# Refining a minibinder against an EAL domain-containing protein

The target was an EAL domain-containing protein from Chengkuizengella.

Target sequence: MNELLCRPDNVSVAEYFNVSDTIELWHREEIIFKKATEYQSEIPINVNITISSLPFFMNMNYSWNGGLELVEWAQNSEYVQDIKEYIHQLKRRGFMVWIDDLVEDEWWRWKDIDVTGFKVKYQDIQNNKPFLNELKKCNKPIIVEQIEKLSEKETVQRFGIPLAQGFLFDSIYQ

Starting binder sequence: GKMVSLQIYDVEIDGEEKTAIEFTVITEDGEVYVFEFAVPVPDEELGDTVDRLLREALDKVNQ

Predicted structure:
């Protein structure tokens, strides 16, 4: 039941806190970065960061066991070089860097950048063998999200990518 | 070992604006558990709320 009901893809938070509200978004994200730094979890924690927040983050000394998951892809090609340098600096600070919600149309931006790994939706690879083959060639961890059925989990395991993930939901609303 | 991803966003549920806090826990065996909480929490309490909910999620995975 819960695995089948965990497709709230219609929750469009990014539209509500869009680029026009970048300072408010940064302050919300910063609360979490401060907590991750204080918590110092023994389990690696990956925290989402909007790409527009990276310049602000680079000016801070936050540090924790884990990494960052980049959301809202880099802007146009004229900013790709800056994002590459930001990622390099984050990794030097000890962070993993993951690209969240990677789709085939954006693969050209990331394939030659030294990220830790990628997160992709099952639906974006299940019937796209060319993209799946590119992912297999990159030799980086791949987390497959939004697997809602056991049959989908078994299908992902047969993909032969470096890191295939099963998916179980437990959702609690208060 | 385990790895946790954290995502926070605003949602509207039953006409009320809430903060959605999502943890994706990846176990050593590669199993993935997703925990979603939707709470009406002020920004100044968000950090402590996230910490409490993360501990609940990790305890549940370790059962």
């Amino acid at each position: 039941m819960n695995e089948l009901l965990c497709r709230p893809d219609n929750v469009s938070v990014a539209e509500y806190f869009n680029v026009s509200d970048t300072i408010e978004l940064w302050h919300r994200e910063e609360i979490i970065f401060k907590k991750a730094t204080e918590y110092q979890s023994e389990i690696p924690i990956n925290v989402n960061i909007t790409i527009s927040s990276l310049p602000f983050f680079m000016n801070m000394n936050y540090s924790w066991n884990g990494g960052l998951e980049l959301v809202e892809w880099a802007q146009n090609s004229e900013y790709v070089q800056d994002i590459k340098e930001y990622i390099h600096q984050l990794k030097r600070r000890g962070f993993m860097v993951w690209i969240d919600d990677l789709v085939e149309d954006e693969w050209w931006r990331w394939k030659d950048i030294d990220v830790t790994g990628f997160k992709v939706k099952y639906q974006d690879i299940q019937n796209n063998k060319p993209f799946l083959n590119e992912l297999k060639k990159c030799n980086k961890p791949i987390i497959v999200e939004q697997i809602e059925k056991l049959s989908e989990k078994e299908t992902v395991q047969r993909f032969g990518i470096p890191l295939a993930q099963g998916f179980l939901f437990d959702s609690i609303y208060q | 070992g385990k790895m946790v991803s954290l995502q926070i966003y605003d949602v509207e549920i039953d006409g009320e604006e809430k903060t959605a806090i999502e943890f994706t826990v990846i176990t050593e065996d590669g199993e993935v558990y997703v925990f979603e909480f939707a709470v009406p929490v002020p920004d100044e309490e968000l950090g402590d709320t996230v910490d409490r909910l993360l501990r609940e999620a990790l305890d549940k995975v370790n059962q």

Every structure and binding outcome here was predicted by computer, and none was measured.

## Candidate 1

The binder received F35->M and L53->F. F35, on its third strand, had rested against target D170, while L53, in its helix, had grazed target Q174.

The variant's predicted grip on the target loosened. It could not be placed reliably, so neither mutation could be singled out. The starting design remained the running best.

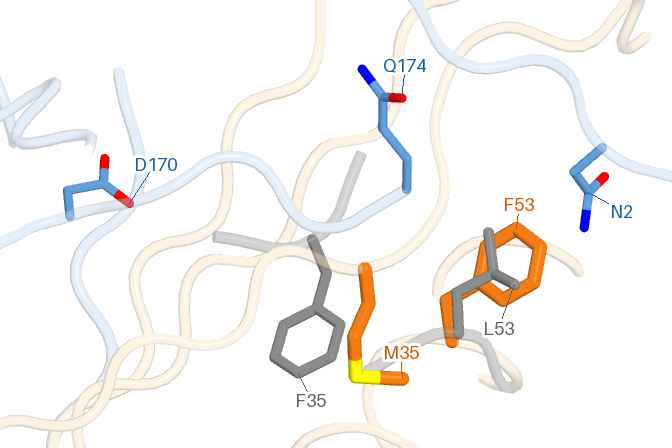
F35->M and L53->F with target N2, D170 and Q174, showing old side chains in gray, new ones in orange and target residues in blue. Each close-up shows one of several predicted models, with close polar atoms joined by dashes; only those that persist from model to model count as bonds in the text.

## Candidate 2

Next came I13->N, K18->Q, L46->M and L58->R. On the binder's strands, I13 had leaned on target Y173 and K18 had brushed target Q174. In the helix, L46 and L58 had met the target's I32 and I43, respectively.

After these mutations, the predicted affinity was lower, and they were dropped. The binding position was uncertain, though putting polar side chains in place of the greasy I13 and L58 may have cost hydrophobic contact.

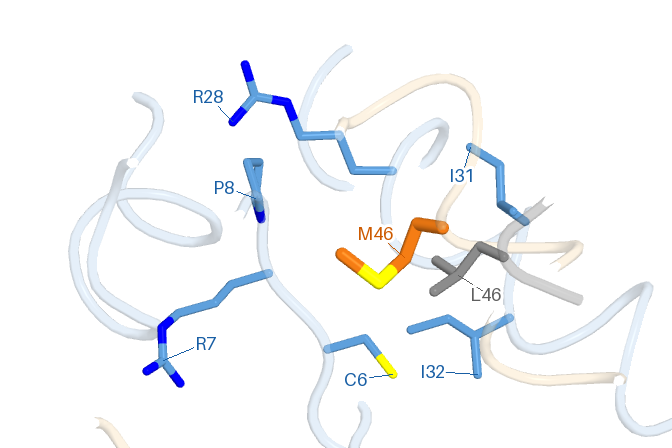
L46->M with nearby target residues, including R28, I31 and I32.

## Candidate 3

D48->E and V50->R both altered the binder's helix. D48 had formed a salt bridge with target K35, and V50 had sat against target I32.

The variant showed poorer binding in the model and was set aside. No dependable placement emerged. A long, charged arginine seemed an awkward partner for isoleucine, but the longer acid at 48 could also have mattered.

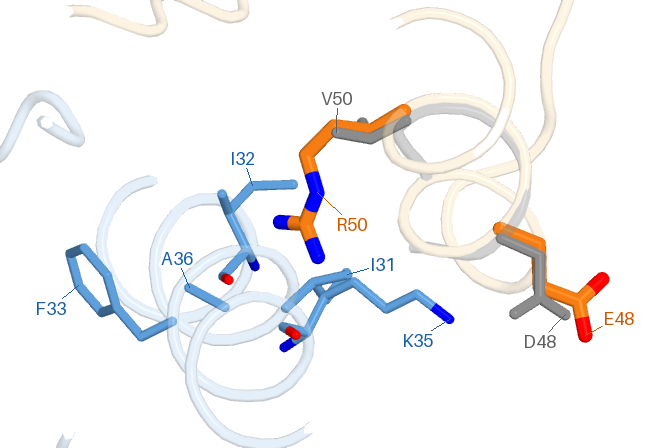
V50->R and D48->E laid onto the earlier design's pose, near target I31, I32 and K35.

## Candidate 4

E31->R reversed a charge on the binder's third strand, where the glutamate had lightly touched the target's K153, Q165 and G166.

The variant was predicted to lose affinity and was not kept. Its position on the target was unresolved, but a positive arginine near the positive K153 offered a plausible explanation.

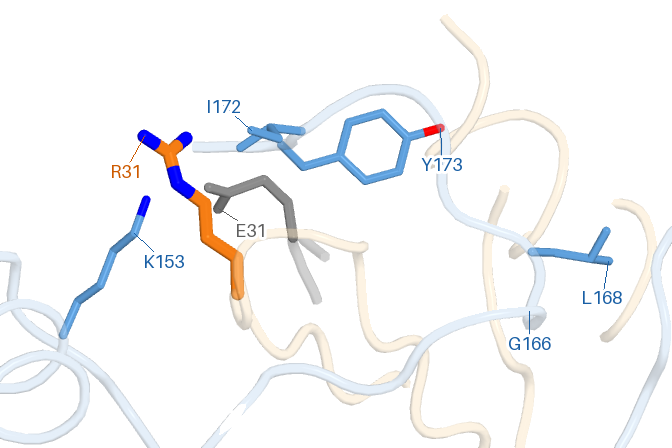
E31->R with surrounding target residues, including K153 and G166.

## Candidate 5

D51->E lengthened an acidic side chain in the binder's helix. The aspartate had lain against target K35 without forming a salt bridge.

The modelled grip tightened, making this the running best. E51 kept the contact with K35, added a salt bridge to it and reached target Y39. Elsewhere, binder D43 picked up target I31. The extra methylene probably let the charge reach the lysine while the side chain's carbons met the aromatic ring.

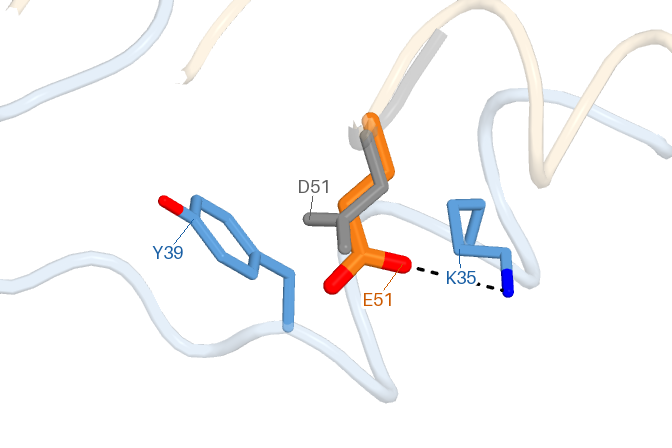
D51->E with target K35 and Y39.

## Candidate 6

This candidate combined Y33->N, F35->I, D48->S and L58->Q. On the third strand, Y33 had lacked a steady partner and F35 had skimmed target D170. In the helix, D48 had paired with target K35 and L58 had rested on target I43.

Afterward, the computed affinity was much lower, and the running best stood. The complex was too uncertain to read. Serine could not supply D48's charge and glutamine was more polar than leucine, so either may have contributed.

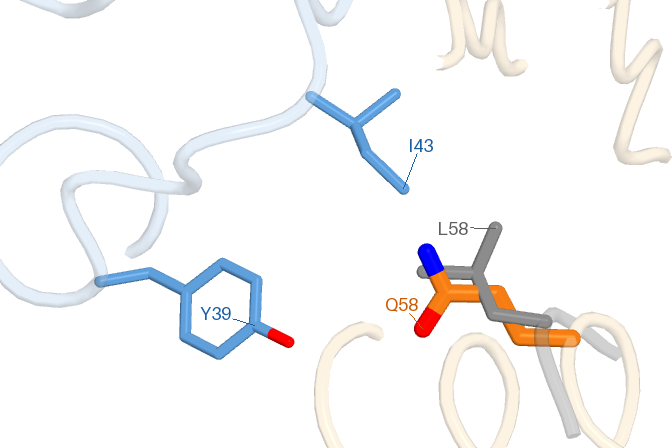
L58->Q laid onto the earlier design's pose, beside target Y39 and I43.

## Candidate 7

E22->K swapped an acid for a base on the binder's second strand, at a position with no steady target contact.

The variant showed better predicted binding and became the running best. K22 had no steady partner either, but the binder shifted and its F35 came against target L4. Direct contacts at 22 did not explain the gain, which may have come indirectly from the altered charge or position.

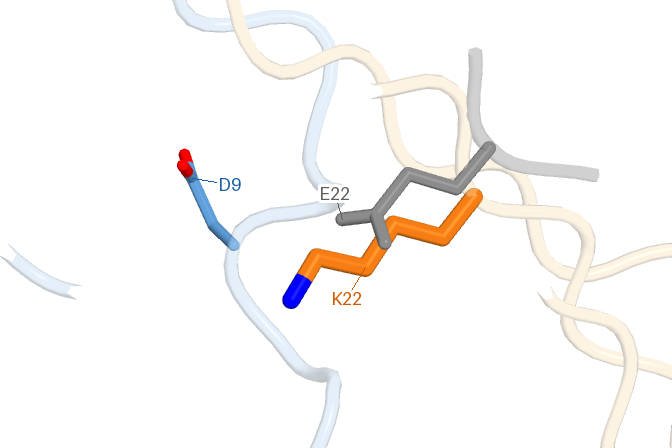
E22->K with target D9.

## Candidate 8

The mutations were I13->S, E28->L, E51->V and L54->V. Binder I13 had contacted target V11, and the loop residue E28 had grazed target F169. E51 had lain against the target's K35 and Y39, with a salt bridge to the lysine, while L54 had brushed the target's Y39 and I45.

The variant was expected to lose a great deal of affinity and was discarded. V51 still touched K35 and Y39 but had no salt bridge, and S13, L28 and V54 found no steady partners. The binder shifted, bringing its M3 against the target's P44, N46 and M96, but this apparently did not make up for the losses.

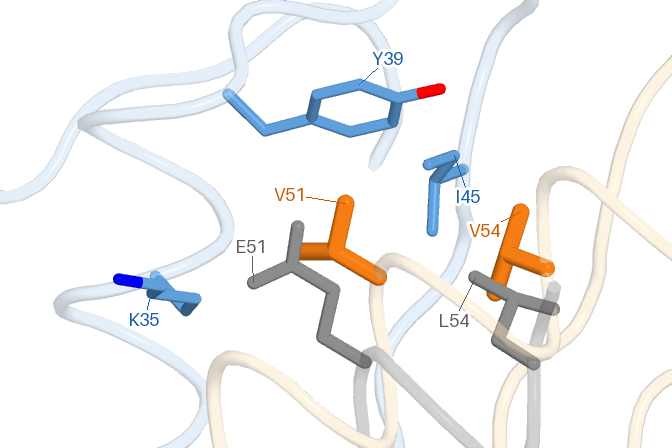
E51->V and L54->V with target K35, Y39 and I45.

## Candidate 9

Y9->I, E28->A, E31->V and V50->R were made together. Binder Y9 had leaned on target Y16, and E31 by now had a salt bridge with target K153. E28 and V50 had only brushed the target's F169 and I32, respectively.

The predicted grip loosened sharply, so none was carried forward. There was no trustworthy placement to inspect. Removing the acid at 31 and adding arginine at 50 both echoed earlier losses, though neither was isolated here.

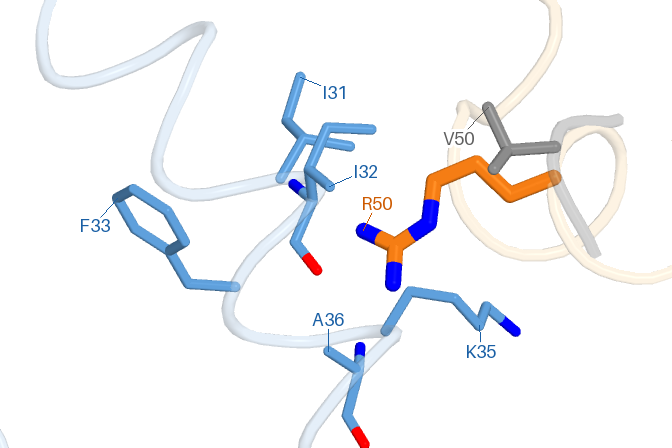
V50->R laid onto the earlier design's pose, near target I31, I32 and K35.

## Candidate 10

This set was S5->N, I26->V, E36->R and L54->A. On the binder's strands, S5 had hydrogen-bonded to the target's E69 and K119, I26 had nestled against target I143, and E36 had formed a salt bridge with target R7. L54 had lightly touched the target's Y39 and I45.

After the changes, the modelled affinity was far lower, and the set was rejected. The binding arrangement was unclear. Arginine at 36 could have repelled R7, and the smaller side chains at 26 and 54 might have left gaps.

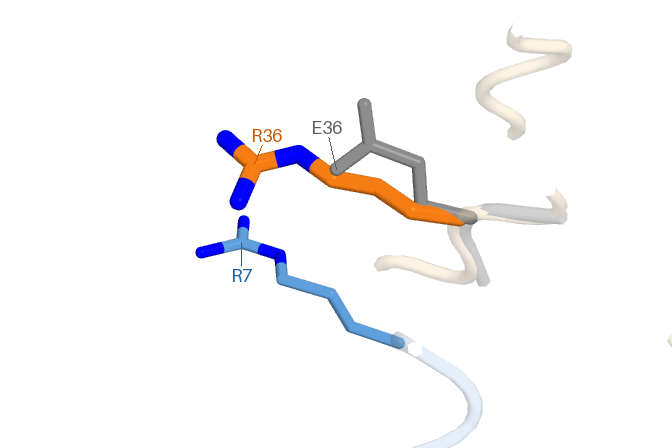
E36->R laid onto the earlier design's pose, beside target R7.

## Candidate 11

The binder took T27->N, E31->R, A38->R and G47->K. E31 had paired with target K153. The others had made only glancing contacts: T27 with target F169, A38 with target P8 and V11, and G47 with target I31 and K35.

The variant showed much poorer computed binding and was dropped. It had no reliable position, but the new positive charges at 31 and 47 may have been unwelcome near the target's lysines.

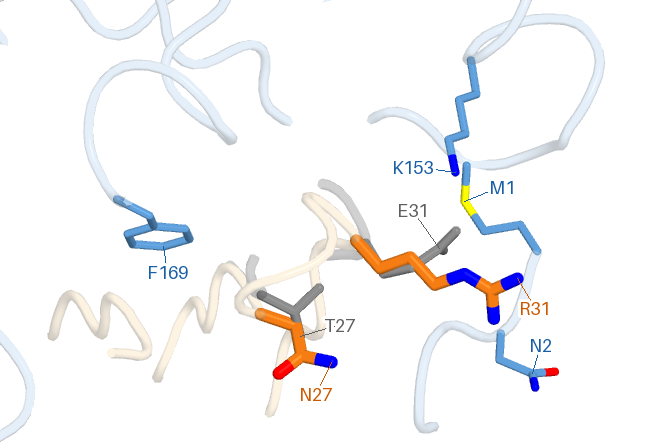
E31->R and T27->N laid onto the earlier design's pose, with target residues including K153 and F169.

## Candidate 12

K2->M, Y33->R, R55->K and A57->V came together. K2, in the binder's opening loop, had rested on target I43, and Y33 on target L4. In the helix, R55 had lain against target Y39, while A57 had no steady partner.

The variant was predicted to gain affinity and became the running best. M2 and K55 kept their predecessors' partners, R33 grazed target L168, and V57 stayed out of steady contact. As the binder shifted, its M3 gained target M96 and its F35 left target L4. Methionine plausibly suited the hydrophobic I43 better than lysine had, but the credit belonged to the set.

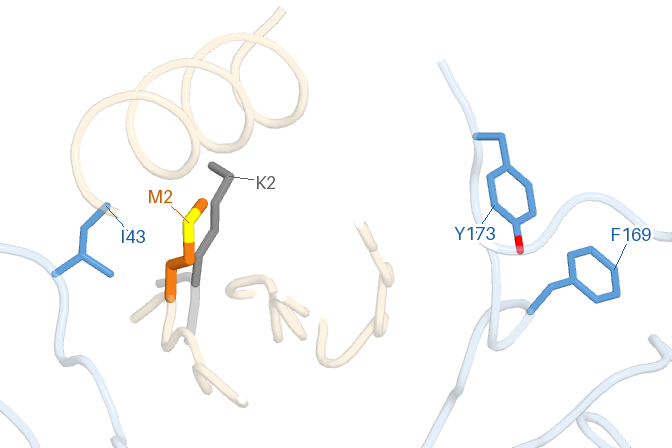
K2->M with target I43, F169 and Y173.

## Candidate 13

S5->T, L6->T, Y9->F and V11->I all fell on the binder's first strand. S5 had hydrogen-bonded to target E69, and L6's backbone to the backbone of the target's N46 and N48. Y9 had contacted target Y16, while binder V11 had no steady partner.

The expected grip loosened greatly, and the running best was unchanged. The variant could not be positioned with confidence. Adjacent branched threonines may have disturbed the fit where this strand paired with the target, but the cause was unresolved.

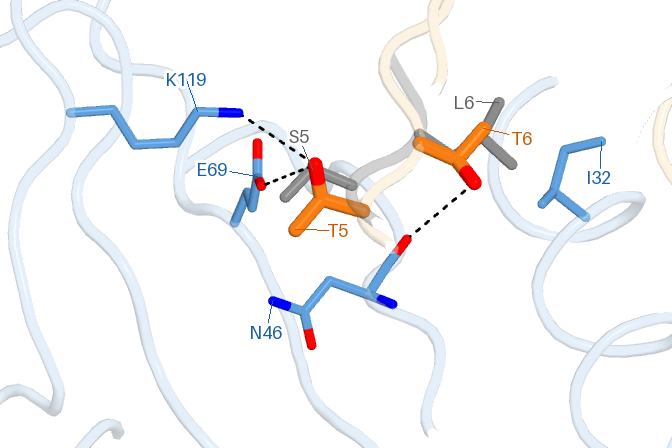
L6->T and S5->T with target I32, N46, E69 and K119.

## Candidate 14

A20->V and V32->L enlarged hydrophobic side chains on the binder's second and third strands. A20 had made no steady target contact, and V32 had sat against target F167.

After this pair, the predicted affinity was higher, and both entered the running best. L32 lay against the target's I143 and E145, and binder V50 gained contact with target I32. Leucine's longer reach was a likely contributor, though V20, still without a steady partner, could have helped from within the binder.

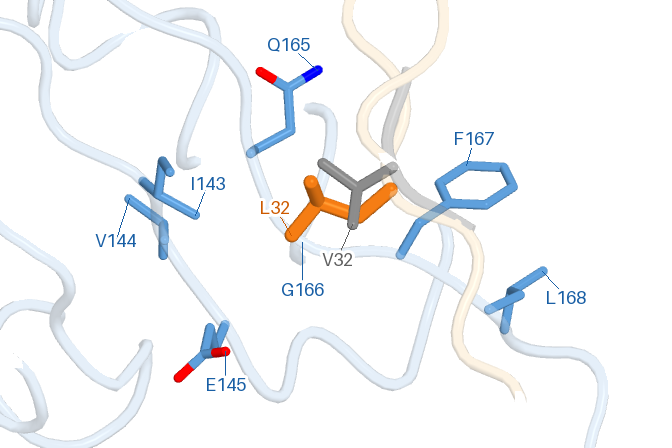
V32->L with target residues including I143, E145 and F167.

## Candidate 15

M3->G and L6->Y changed the binder's first strand. M3 had fitted against the target's P44, N46, M96 and W98, while L6 had made backbone hydrogen bonds with the target's N46 and N48.

The variant showed far poorer predicted binding and was discarded. No credible placement resulted. Glycine offered no side chain for M3's largely hydrophobic site, and tyrosine may have crowded the strand pairing.

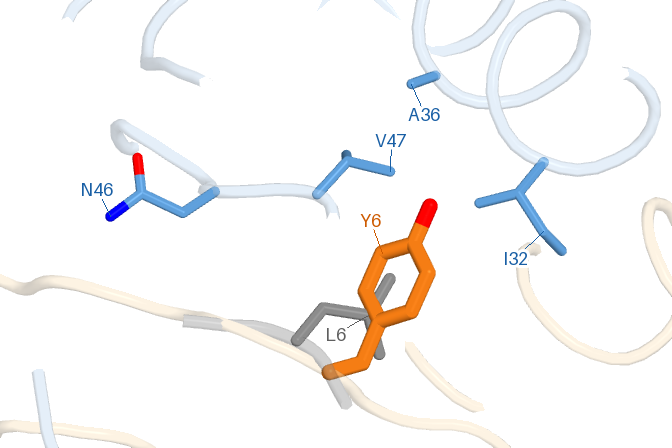
L6->Y with target I32, A36, N46 and V47.

## Candidate 16

D48->G removed a side chain from the binder's helix, one that had formed a salt bridge with target K35.

The variant was computed to lose affinity, so D48 stayed. G48 only brushed K35, while binder M3 lost target N46 and L32 lost target I143. New backbone hydrogen bonds joined binder E36 to target C6 and binder E12 to target E15, though the latter brought like charges close. The missing salt bridge was the likeliest cause, and glycine may also have made the helix less stable.

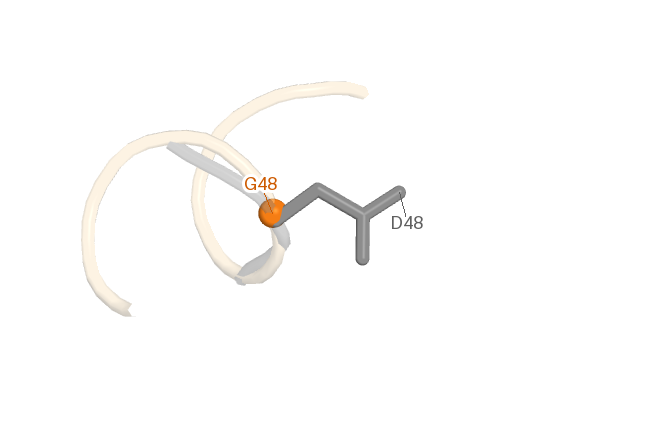
D48->G, with the old binder laid onto the new pose and no target residue close enough to draw.

## Candidate 17

L54->Y placed an aromatic ring in the binder's helix, where leucine had rested against target Y39.

The modelled grip neither tightened nor loosened appreciably, and the running best kept L54. Y54 touched the target's Y39, S41 and I45 and hydrogen-bonded to S41, while binder M3 lost target N46. The site evidently had room for a ring, but the added contacts brought no clear net benefit.

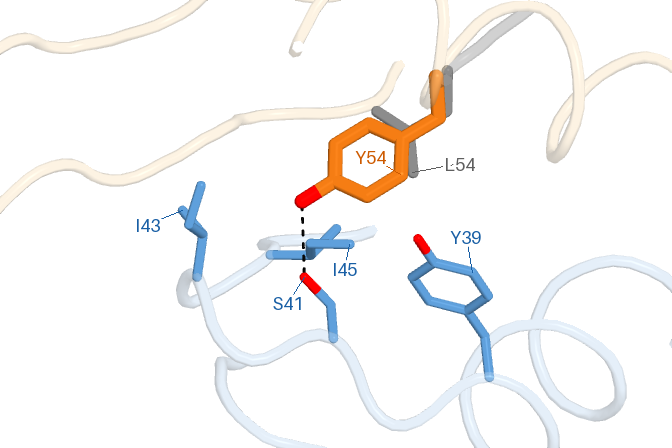
L54->Y with target Y39, S41, I43 and I45.

## Candidate 18

This candidate paired M3->Y with D43->S. M3 had occupied the site formed by the target's P44, N46, M96 and W98. D43, in the binder's helix, had a salt bridge with target R28 and leaned on target I31.

With both in place, the predicted affinity was much lower, and neither was kept. Y3 touched the target's N46, W98 and I143 and hydrogen-bonded to its E69, but left P44 and M96. S43 lost the salt bridge and merely grazed I31, and binder L32 lost I143. Both a poorly fitting ring and the missing charge could have contributed.

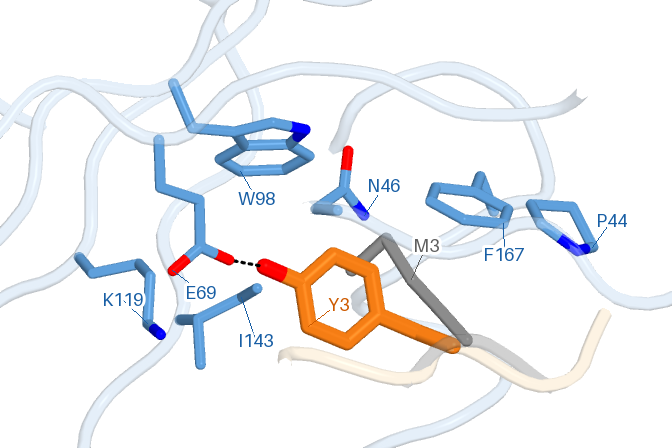
M3->Y, with the old binder laid onto the new pose, among target residues including P44, N46, E69, W98 and I143.

## Candidate 19

The mutations were M2->L, L6->I, D10->N and L32->V. Binder M2 had contacted target I43, and L6 had made backbone bonds with the target's N46 and N48. D10 had a salt bridge with target R28, and L32 had lain against the target's I143 and E145.

The variant showed poorer binding in the model and was not adopted. L2 kept its partner, and I6 kept the backbone bonds while adding target I45. N10 held R28 with only a hydrogen bond, and V32 traded I143 and E145 for target Q165. The lost charge and shorter reach were therefore the likelier causes.

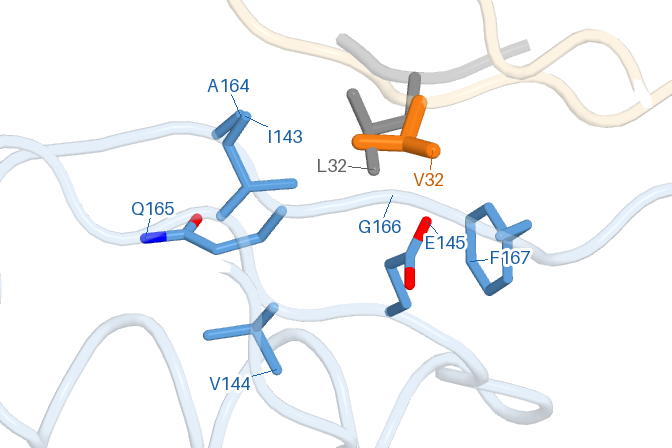
L32->V with target residues including I143, E145 and Q165.

## The final design

The best design overall was candidate 14, which carried K2->M, A20->V, E22->K, V32->L, Y33->R, D51->E, R55->K and A57->V. It was predicted to bind far better than the starting design, with a confidently modelled interface.

Final binder sequence: GMMVSLQIYDVEIDGEEKTVIKFTVITEDGELRVFEFAVPVPDEELGDTVERLLKEVLDKVNQ

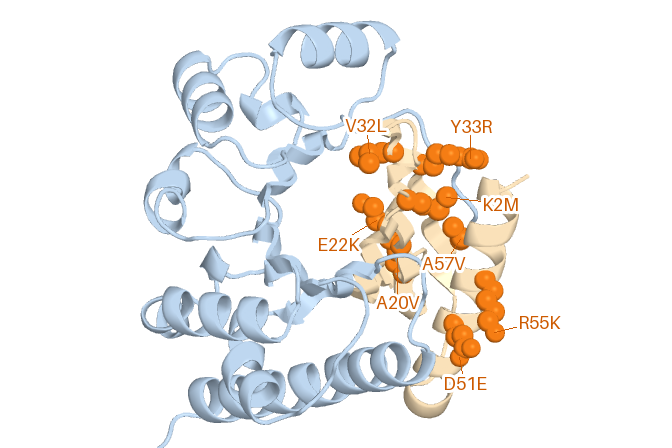
The final complex, with the target in pale blue, the binder in pale orange and side chains that differ from the start as orange spheres.

## What this target wants from a binder

The predictions favored a first strand paired with the target's backbone, through binder V4 and L6 to target P44, N46 and N48, with S5 hydrogen-bonded to target E69. Beside them, a flexible, hydrophobic methionine at 3 suited the site lined by target M96 and W98.

They also favored acids facing the target's basic residues: D10 and D43 at R28, D48 and the longer E51 at K35, and E31 at K153. Single mutations supported this at 31, 48 and 51. In the final model, binder R33 added a salt bridge with target D170.

Hydrophobic side chains completed the favored interface: M2 against target I43; I8, L46 and V50 against target I32; I26 and L32 against target I143; and L54, for which tyrosine served about as well, against target Y39.

The predictions argued against removing or reversing those acids. More tentatively, since these came only in combinations, they disfavored arginine at 50, glycine or tyrosine at 3, threonine or tyrosine at 6, and smaller side chains at 32 and 54.